Designing a minibinder against a UTP23 homolog

The target was the rRNA-processing protein UTP23 homolog from Onchocercidae, possibly a single domain of it.

Target sequence: MKVKRYKRAKRIISIYRHNFNLEPPYQVLLDGTFAMAALQNKINLREQMPKYLNAEVDIRVTSCVLKELEKLGSALYGALHICRQFDVESCPHRPVRTAVECIKHMARRMKRRTTYFFATQDNELTEALKQIPGVPILFIKYNAILIDKPSEVTIQVNR

Starting minibinder, 87 residues: NKKDEEIKKELEELRELEEEMEKGFQEFMQQQQKEFQEDLKNNPGLSKKERKEMEKEFQEYLKEREKQFKRFLRRFIRGLLKQILNQ

This is the structural model for those sequences.
Amino acid sequence: MKVKRYKRAKRIISIYRHNFNLEPPYQVLLDGTFAMAALQNKINLREQMPKYLNAEVDIRVTSCVLKELEKLGSALYGALHICRQFDVESCPHRPVRTAVECIKHMARRMKRRTTYFFATQDNELTEALKQIPGVPILFIKYNAILIDKPSEVTIQVNR
Amino acid sequence: NKKDEEIKKELEELRELEEEMEKGFQEFMQQQQKEFQEDLKNNPGLSKKERKEMEKEFQEYLKEREKQFKRFLRRFIRGLLKQILNQ
């Protein structure tokens, strides 16, 4: 089970490395839904992310994500605490936007040169990100971090 | 069958998580209301008009926070639900 999961991840990552210039160390942008899932499943992101991606990982959050969590209070304090452990990634949103708007914009700014993995549990955000070529997506299922398969748009743009 | 029982268990755990998060948010809203009332008591020089304006702005703030929380909760819970059903 672990060997299969890691082999699949390596195969998917190689698509982004060869076709979108993705290079380690990998940068990962979280949203609050991913942080909440990590909390609920007791996943240590600093330990598990580099193991799963087989590389050094730089986990970051945007100010927009942090501000969204701050506004929602103690229900999300655990997720906010997790996110505050990581460095802030600069985004151009002044004033801050919703996490969804921020993350979509950060993904579109990559312009087919993949600089980030995007970690989210939000299926609507995931489907929107899949419309952008070269966007690697991470999510949590059960107690494991997983990479989503490349979108149709990602596969087709490099033919 | 056994797969259906596993799905039912996961759905119940998801429902319990949703209820727990809603309860936590309601407690947060109640605490915000308490802090606001204390701020009103501790703010010398407020006119009746200023007090009414501050209360109106605060209720609009709480309403916006509730809208934002419900949107976040829906996105989080629906994402997990899809994973359970797409096994």
């Amino acid at each position: 089970m672990k060997v299969k999961r890691y082999k699949r991840a390596k195969r998917i990552i190689s698509i982004y490395r060869h076709n979108f210039n993705l290079e380690p160390p990998y940068q990962v942008l979280l949203d609050g839904t991913f942080a909440m899932a990590a909390l609920q499943n007791k996943i240590n992101l600093r330990e598990q992310m580099p193991k799963y991606l087989n590389a050094e990982v730089d986990i970051r959050v945007t100010s927009c994500v942090l501000k969204e969590l701050e506004k929602l209070g103690s229900a999300l304090y655990g997720a906010l605490h997790i996110c505050r452990q990581f460095d802030v990634e600069s985004c151009p949103h002044r004033p801050v936007r919703t996490a969804v708007e921020c993350i979509k914009h950060m993904a579109r700014r990559m312009k087919r040169r993949t600089t980030y993995f995007f970690a989210t549990q939000d299926n609507e955000l995931t489907e929107a990100l899949k419309q952008i070529p070269g966007v690697p997506i991470l999510f949590i299922k059960y107690n494991a971090i997983l990479i989503d398969k490349p979108s149709e748009v990602t596969i087709q743009v490099n033919r | 069958n056994k797969k259906d029982e596993e799905i039912k268990k996961e759905l119940e755990e998801l429902r319990e998580l949703e209820e727990e998060m809603e309860k936590g948010f309601q407690e947060f809203m109640q605490q915000q209301q308490k802090e606001f009332q204390e701020d009103l008591k501790n703010n010398p020089g407020l006119s009746k008009k200023e007090r009414k304006e501050m209360e109106k702005e605060f209720q609009e703030y709480l309403k916006e926070r509730e809208k934002q929380f419900k949107r976040f909760l829906r996105r989080f819970i629906r994402g997990l639900l899809k994973q359970i059903l797409n096994q």

The site on the target took in helical residues between G32 and Q40 and between E68 and L76, short stretches around V100 and N123, and a strand running from F139 to K141. Nothing here was measured in an experiment: structures and binding effects alike were predicted by computation. Each mutant carried substitutions in the binder and was compared with the design it came from, the current lead, which at first was the starting design.

1. E64->D left predicted affinity about the same. The substitution shortened an acidic side chain in the binder's second helix. Neither version could be placed reliably on the target, so there were no contacts to interpret, and the starting design stayed.

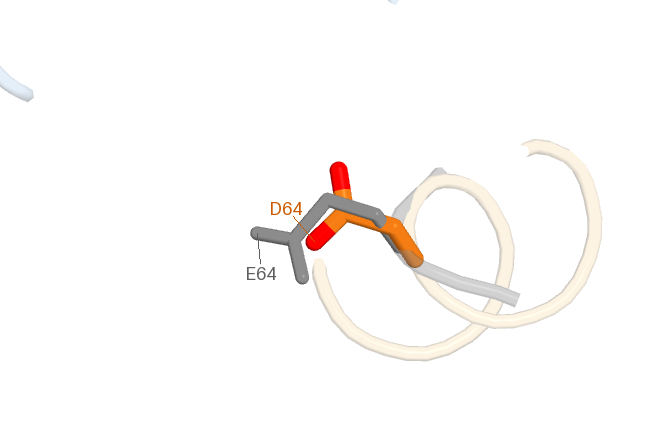
E64->D, with no target residue near enough to draw; close-ups show the old side chain in gray, the new in orange and target residues in blue. These views use one predicted model apiece and draw its polar contacts as dashes; the discussion ignores those that don't recur across predictions.

2. F28->H lowered predicted affinity. A nonpolar ring in the first helix became a smaller, more polar one. The binding mode was uncertain both before and after, so contacts could not explain the decline. F28 was retained.

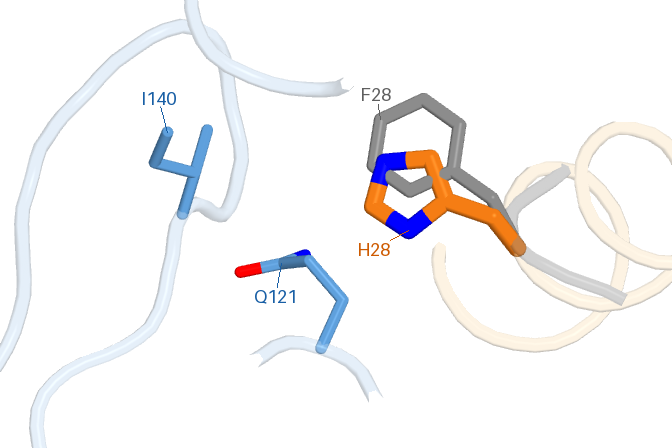
F28->H, with the old binder laid onto the new pose, near target Q121 and I140.

3. Q68->D was expected to give a stronger binder, and it became the current lead. The design now had a well-defined position on the target, in which D68, on the second helix, just grazed target K71 and L72. A negative charge near that lysine may have helped, although such light contact explained little.

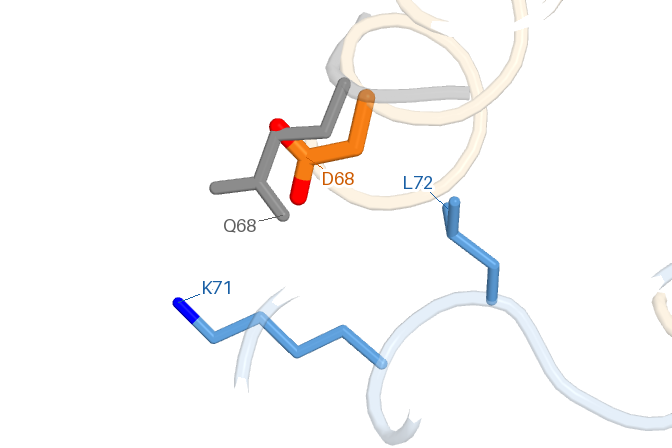
Q68->D beside target K71 and L72.

4. With F72->R, predicted affinity was far lower. Binder F72, on the second helix, had nestled among target G32, T33, L69, L72 and L76, whereas the mutant had no dependable placement. This leucine-rich hollow was probably a costly place to bury a charge, and the substitution was dropped.

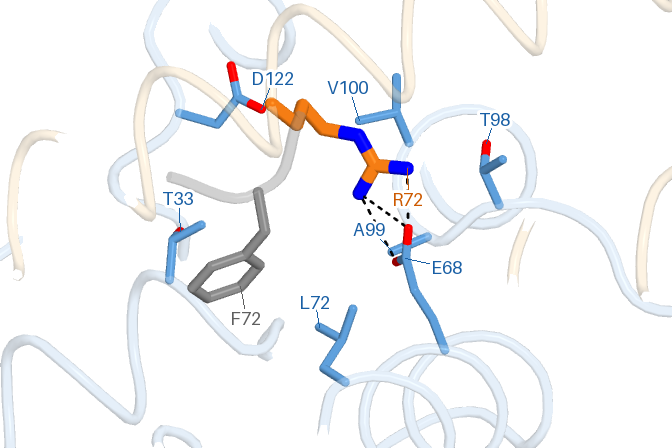
F72->R with target residues including T33, E68, L72, V100 and D122.

5. F28->N was expected to make a much weaker binder. In the current lead, the binder's ring lay against target L72 and G73. With the small, polar asparagine, the binding mode became uncertain, suggesting that this nonpolar contact helped seat the first helix. F28 stayed.

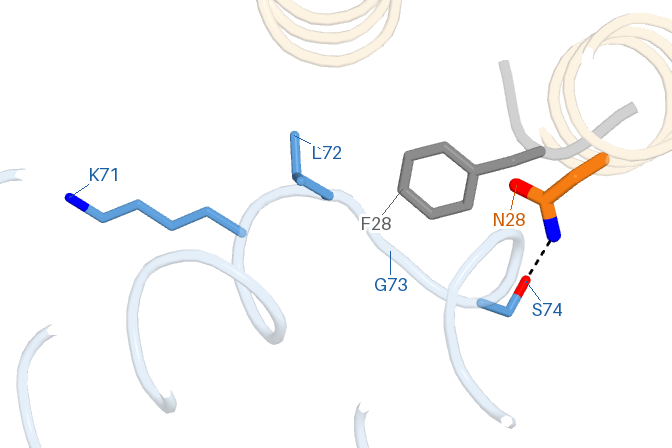
F28->N next to target K71, L72, G73 and S74.

6. F28->V also lowered predicted affinity sharply and was discarded. Where phenylalanine had covered target L72 and G73, valine left the binder without a reliable position. Hydrophobicity alone was apparently insufficient: valine lacks the reach and flat face of a ring, and its branched shape suits helices less well.

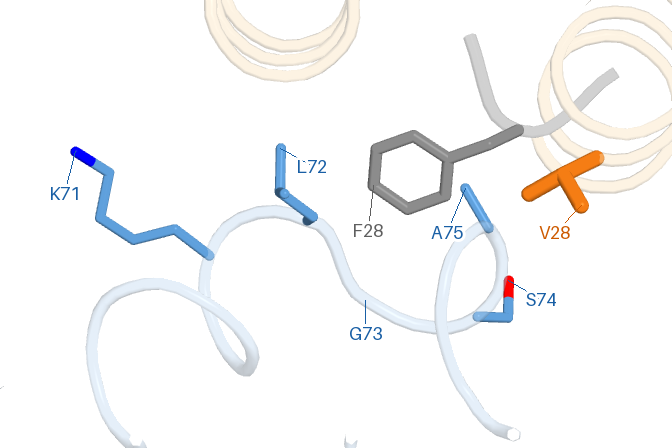
F28->V alongside target residues K71 to A75.

7. For D68->V, predicted affinity was higher, and the mutant became the current lead. Aspartate had only brushed target K71 and L72, but valine packed against both, plausibly suiting the leucine and the lysine's hydrocarbon stem. Elsewhere, binder E64 gained a salt bridge to target K71, and binder F69 settled against target L72 and L76, while binder R74 lost its salt bridge to target E124.

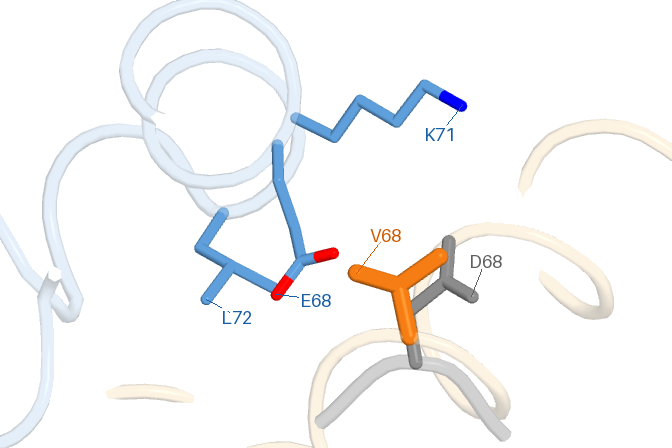
D68->V near target E68, K71 and L72.

8. E64->D + Q83->L raised predicted affinity, and both were carried forward. D64 preserved the salt bridge to target K71. Near the end of the second helix, L83 gave up glutamine's hydrogen bond to the backbone of target I140 but added packing against target F139, keeping both the packing and the backbone hydrogen bond with target K141. The added nonpolar contact was a plausible contributor, but the two substitutions could not be credited separately.

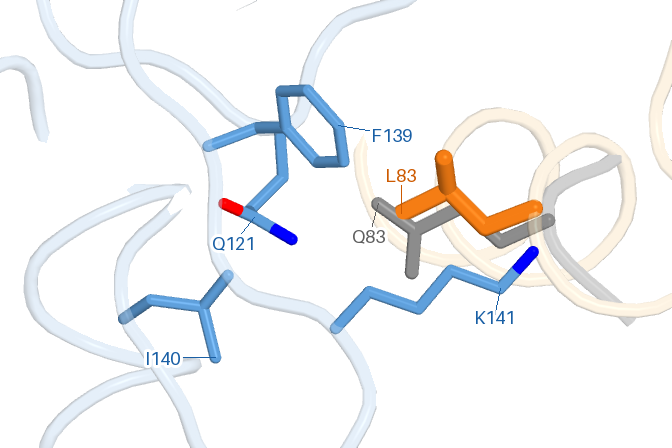
Q83->L with target Q121, F139, I140 and K141.

9. The F72->M mutant was expected to be a far weaker binder and was set aside. The ring's contacts with target G32, T33, L69, L72 and L76 gave way to an unresolved binding mode. Since nonpolar methionine fared badly, as arginine had, the hollow seemed to need the bulk and rigid shape of phenylalanine.

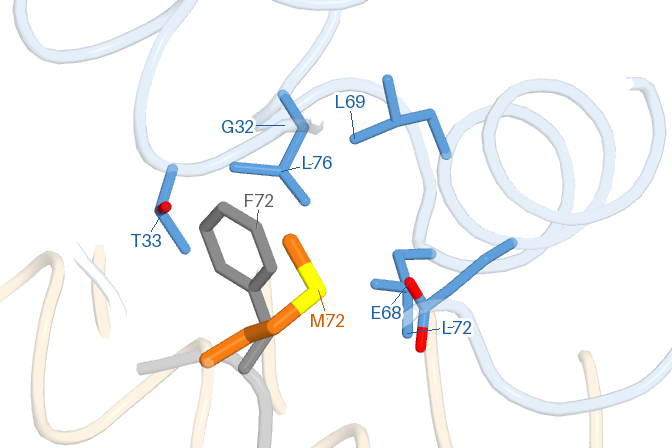
F72->M among target G32, T33, E68, L69, L72 and L76.

10. K82->H gave higher predicted affinity and joined the current lead. At this position late in the second helix, both lysine and histidine hydrogen-bonded to target N123 and rested against it. The contacts therefore did not explain the gain, though a less flexible side chain might pay less to be held in place.

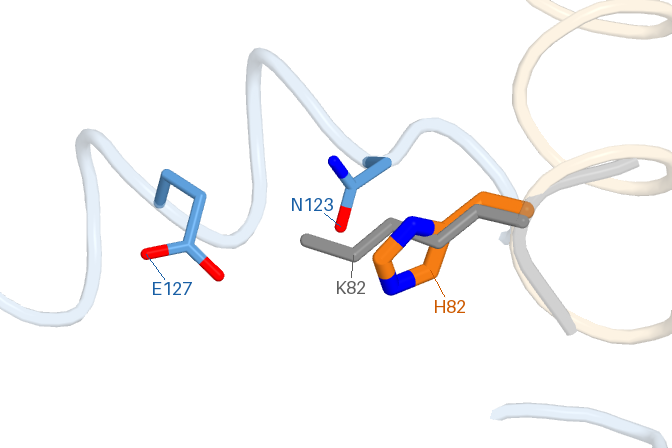
K82->H close to target N123 and E127.

11. After F28->Y + D64->N, predicted affinity was lower, so neither was kept. Tyrosine still lay against target G73 but lost the packing with target L72. Neutral asparagine could not form the salt bridge to target K71 and scarcely met that residue. Either loss, or both, could have been responsible.

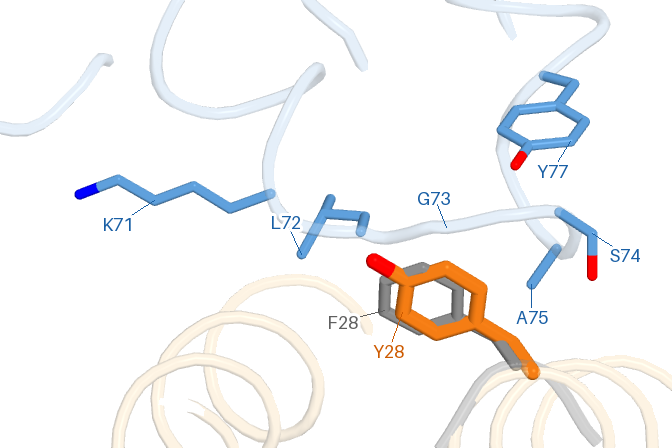
F28->Y beside target K71 to A75 and Y77.

12. G24->A was expected to yield a stronger binder, which became the current lead. Glycine, in the first helix, had hardly reached target A75, whereas alanine packed against it. The added methyl group probably filled a small gap, and it may also have steadied the helix, since alanine favors that conformation far more than glycine does.

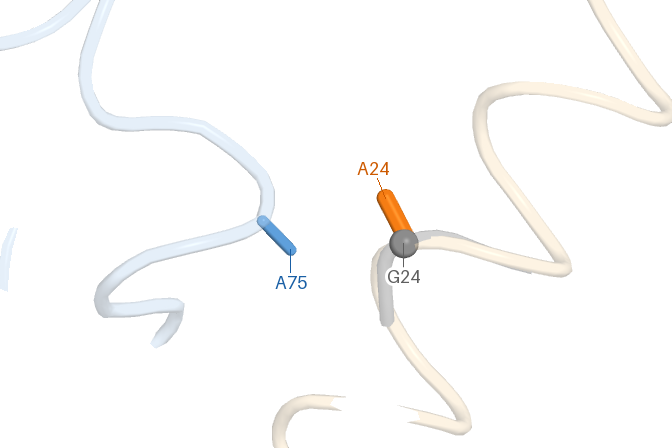
G24->A opposite target A75.

13. Q59->K made no appreciable difference to predicted affinity. Neither side chain at this second-helix position kept up a contact with the target, so the new charge presumably had no partner there. The current lead kept Q59.

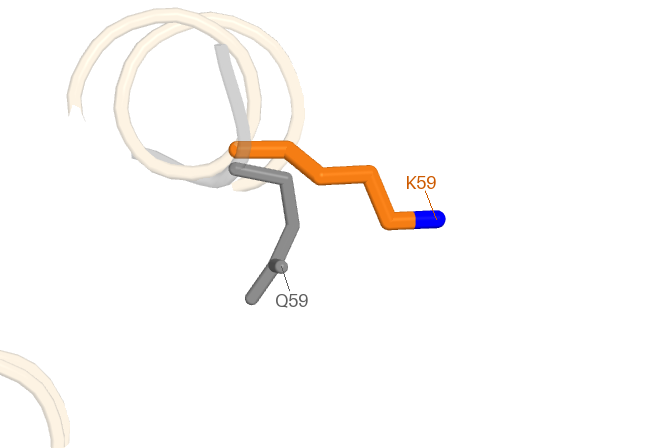
Q59->K, with no target residue close enough to be shown.

14. F76->Q brought much lower predicted affinity and was rejected. On the second helix, phenylalanine had pressed against target T33, M36 and A37. Glutamine kept the first two contacts and hydrogen-bonded to the backbone of target T33, while binder E10 gained a hydrogen bond to target Y142. However, binder F69, F72 and L83 lost their packing with target L76, L72 and K141, respectively. The new polar bonds apparently could not make up for a looser fit across the interface.

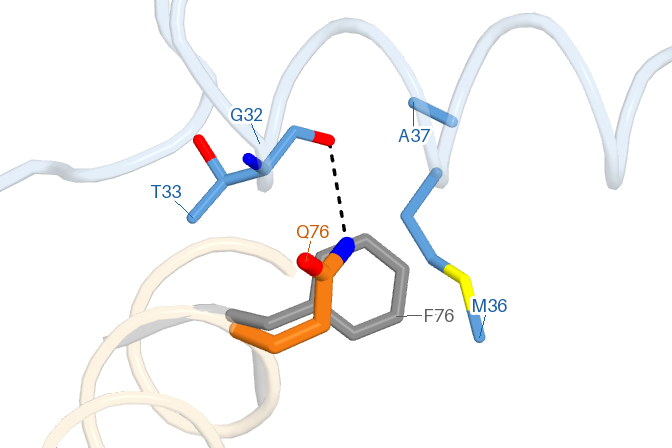
F76->Q with target G32, T33, M36 and A37.

15. L17->V + L83->Q left predicted affinity essentially unchanged, and the current lead stood. In the first helix, leucine had packed against target Q40, which the shorter valine only skimmed. Q83 regained the hydrogen bond to the backbone of target I140 and stayed against target K141 but lost target F139, while binder F72 lost its packing with target L72. Both positions may have been tolerant, or opposing effects may have cancelled.

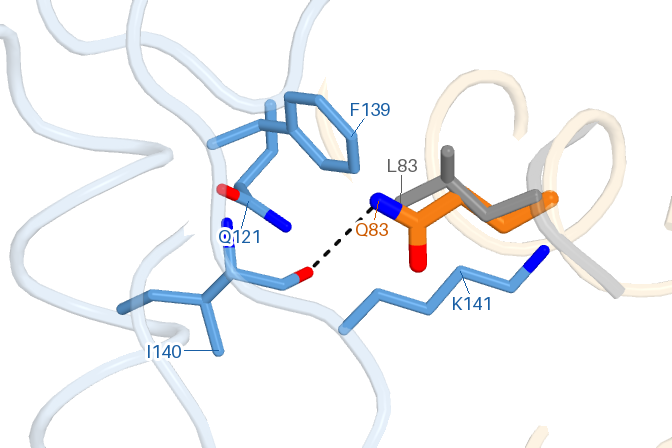
L83->Q near target Q121, F139, I140 and K141.

16. A24->L + F25->V was expected to produce a much weaker binder, and neither substitution was adopted. Both original first-helix residues had packed against target A75; now L24 made only glancing contact with it, and V25 had no lasting target contact. Binder F28 lost target L72 and gained target A75, while binder V68 picked up packing with target K71. Enlarging one side chain while shrinking its neighbor may have shifted the helix, but their individual effects were not separated.

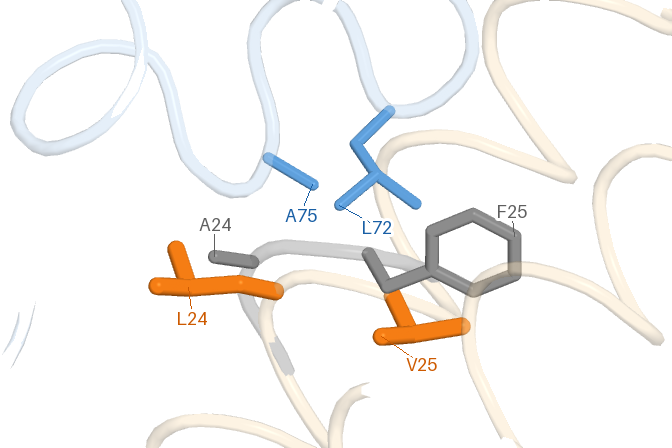
A24->L + F25->V beside target L72 and A75.

The best design overall was mutant 12, which carried G24->A + E64->D + Q68->V + K82->H + Q83->L relative to the start. Its predicted affinity was far higher than the starting design's, and its interface was modelled with confidence.

Final sequence: NKKDEEIKKELEELRELEEEMEKAFQEFMQQQQKEFQEDLKNNPGLSKKERKEMEKEFQEYLKDREKVFKRFLRRFIRGLLHLILNQ

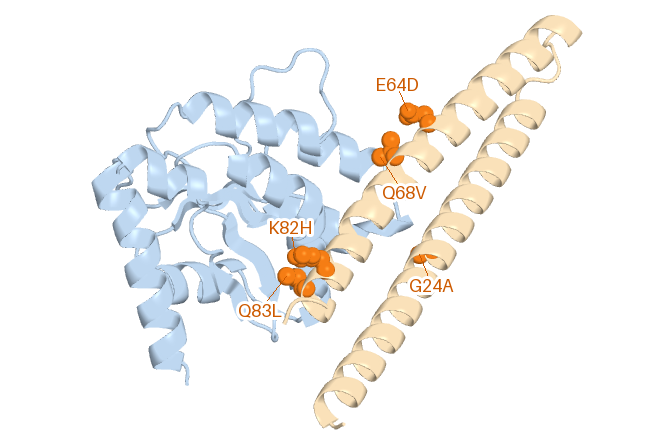
The whole final complex, with the target in pale blue, the binder in pale orange and side chains that differ from the start as orange spheres.

The predictions favored, above all, a core of phenylalanines on the binder: F72 in the hollow formed by target G32, T33, L69, L72 and L76, F76 against target T33, M36 and A37, and F28 over target L72 and G73. Around these, compact nonpolar residues were preferred, with binder A24 on target A75 and binder V68 on target E68 and L72. Binder M21, F25 and F69 extended this surface, although none was varied alone.

Charge pairs bordered the core in the final model. Binder D64 met target K71, binder R71 met target E68, binder R75 reached target D31, E68 and D122, and binder R74 and R78 both paired with target E124. The arginines were never substituted, so their value rested on contacts alone. Farther along the binder, histidine was favored over lysine at 82, beside target N123, while the case for leucine over glutamine at 83 was less clear.

The changes to avoid, by these predictions, were replacing the core rings with charged, polar or smaller aliphatic side chains, even when new hydrogen bonds appeared, and enlarging binder position 24 while shrinking 25. Tyrosine at 28 together with a neutral residue at 64 was also disfavored. The designs expected to bind best kept their aromatic anchors and improved the fit around them.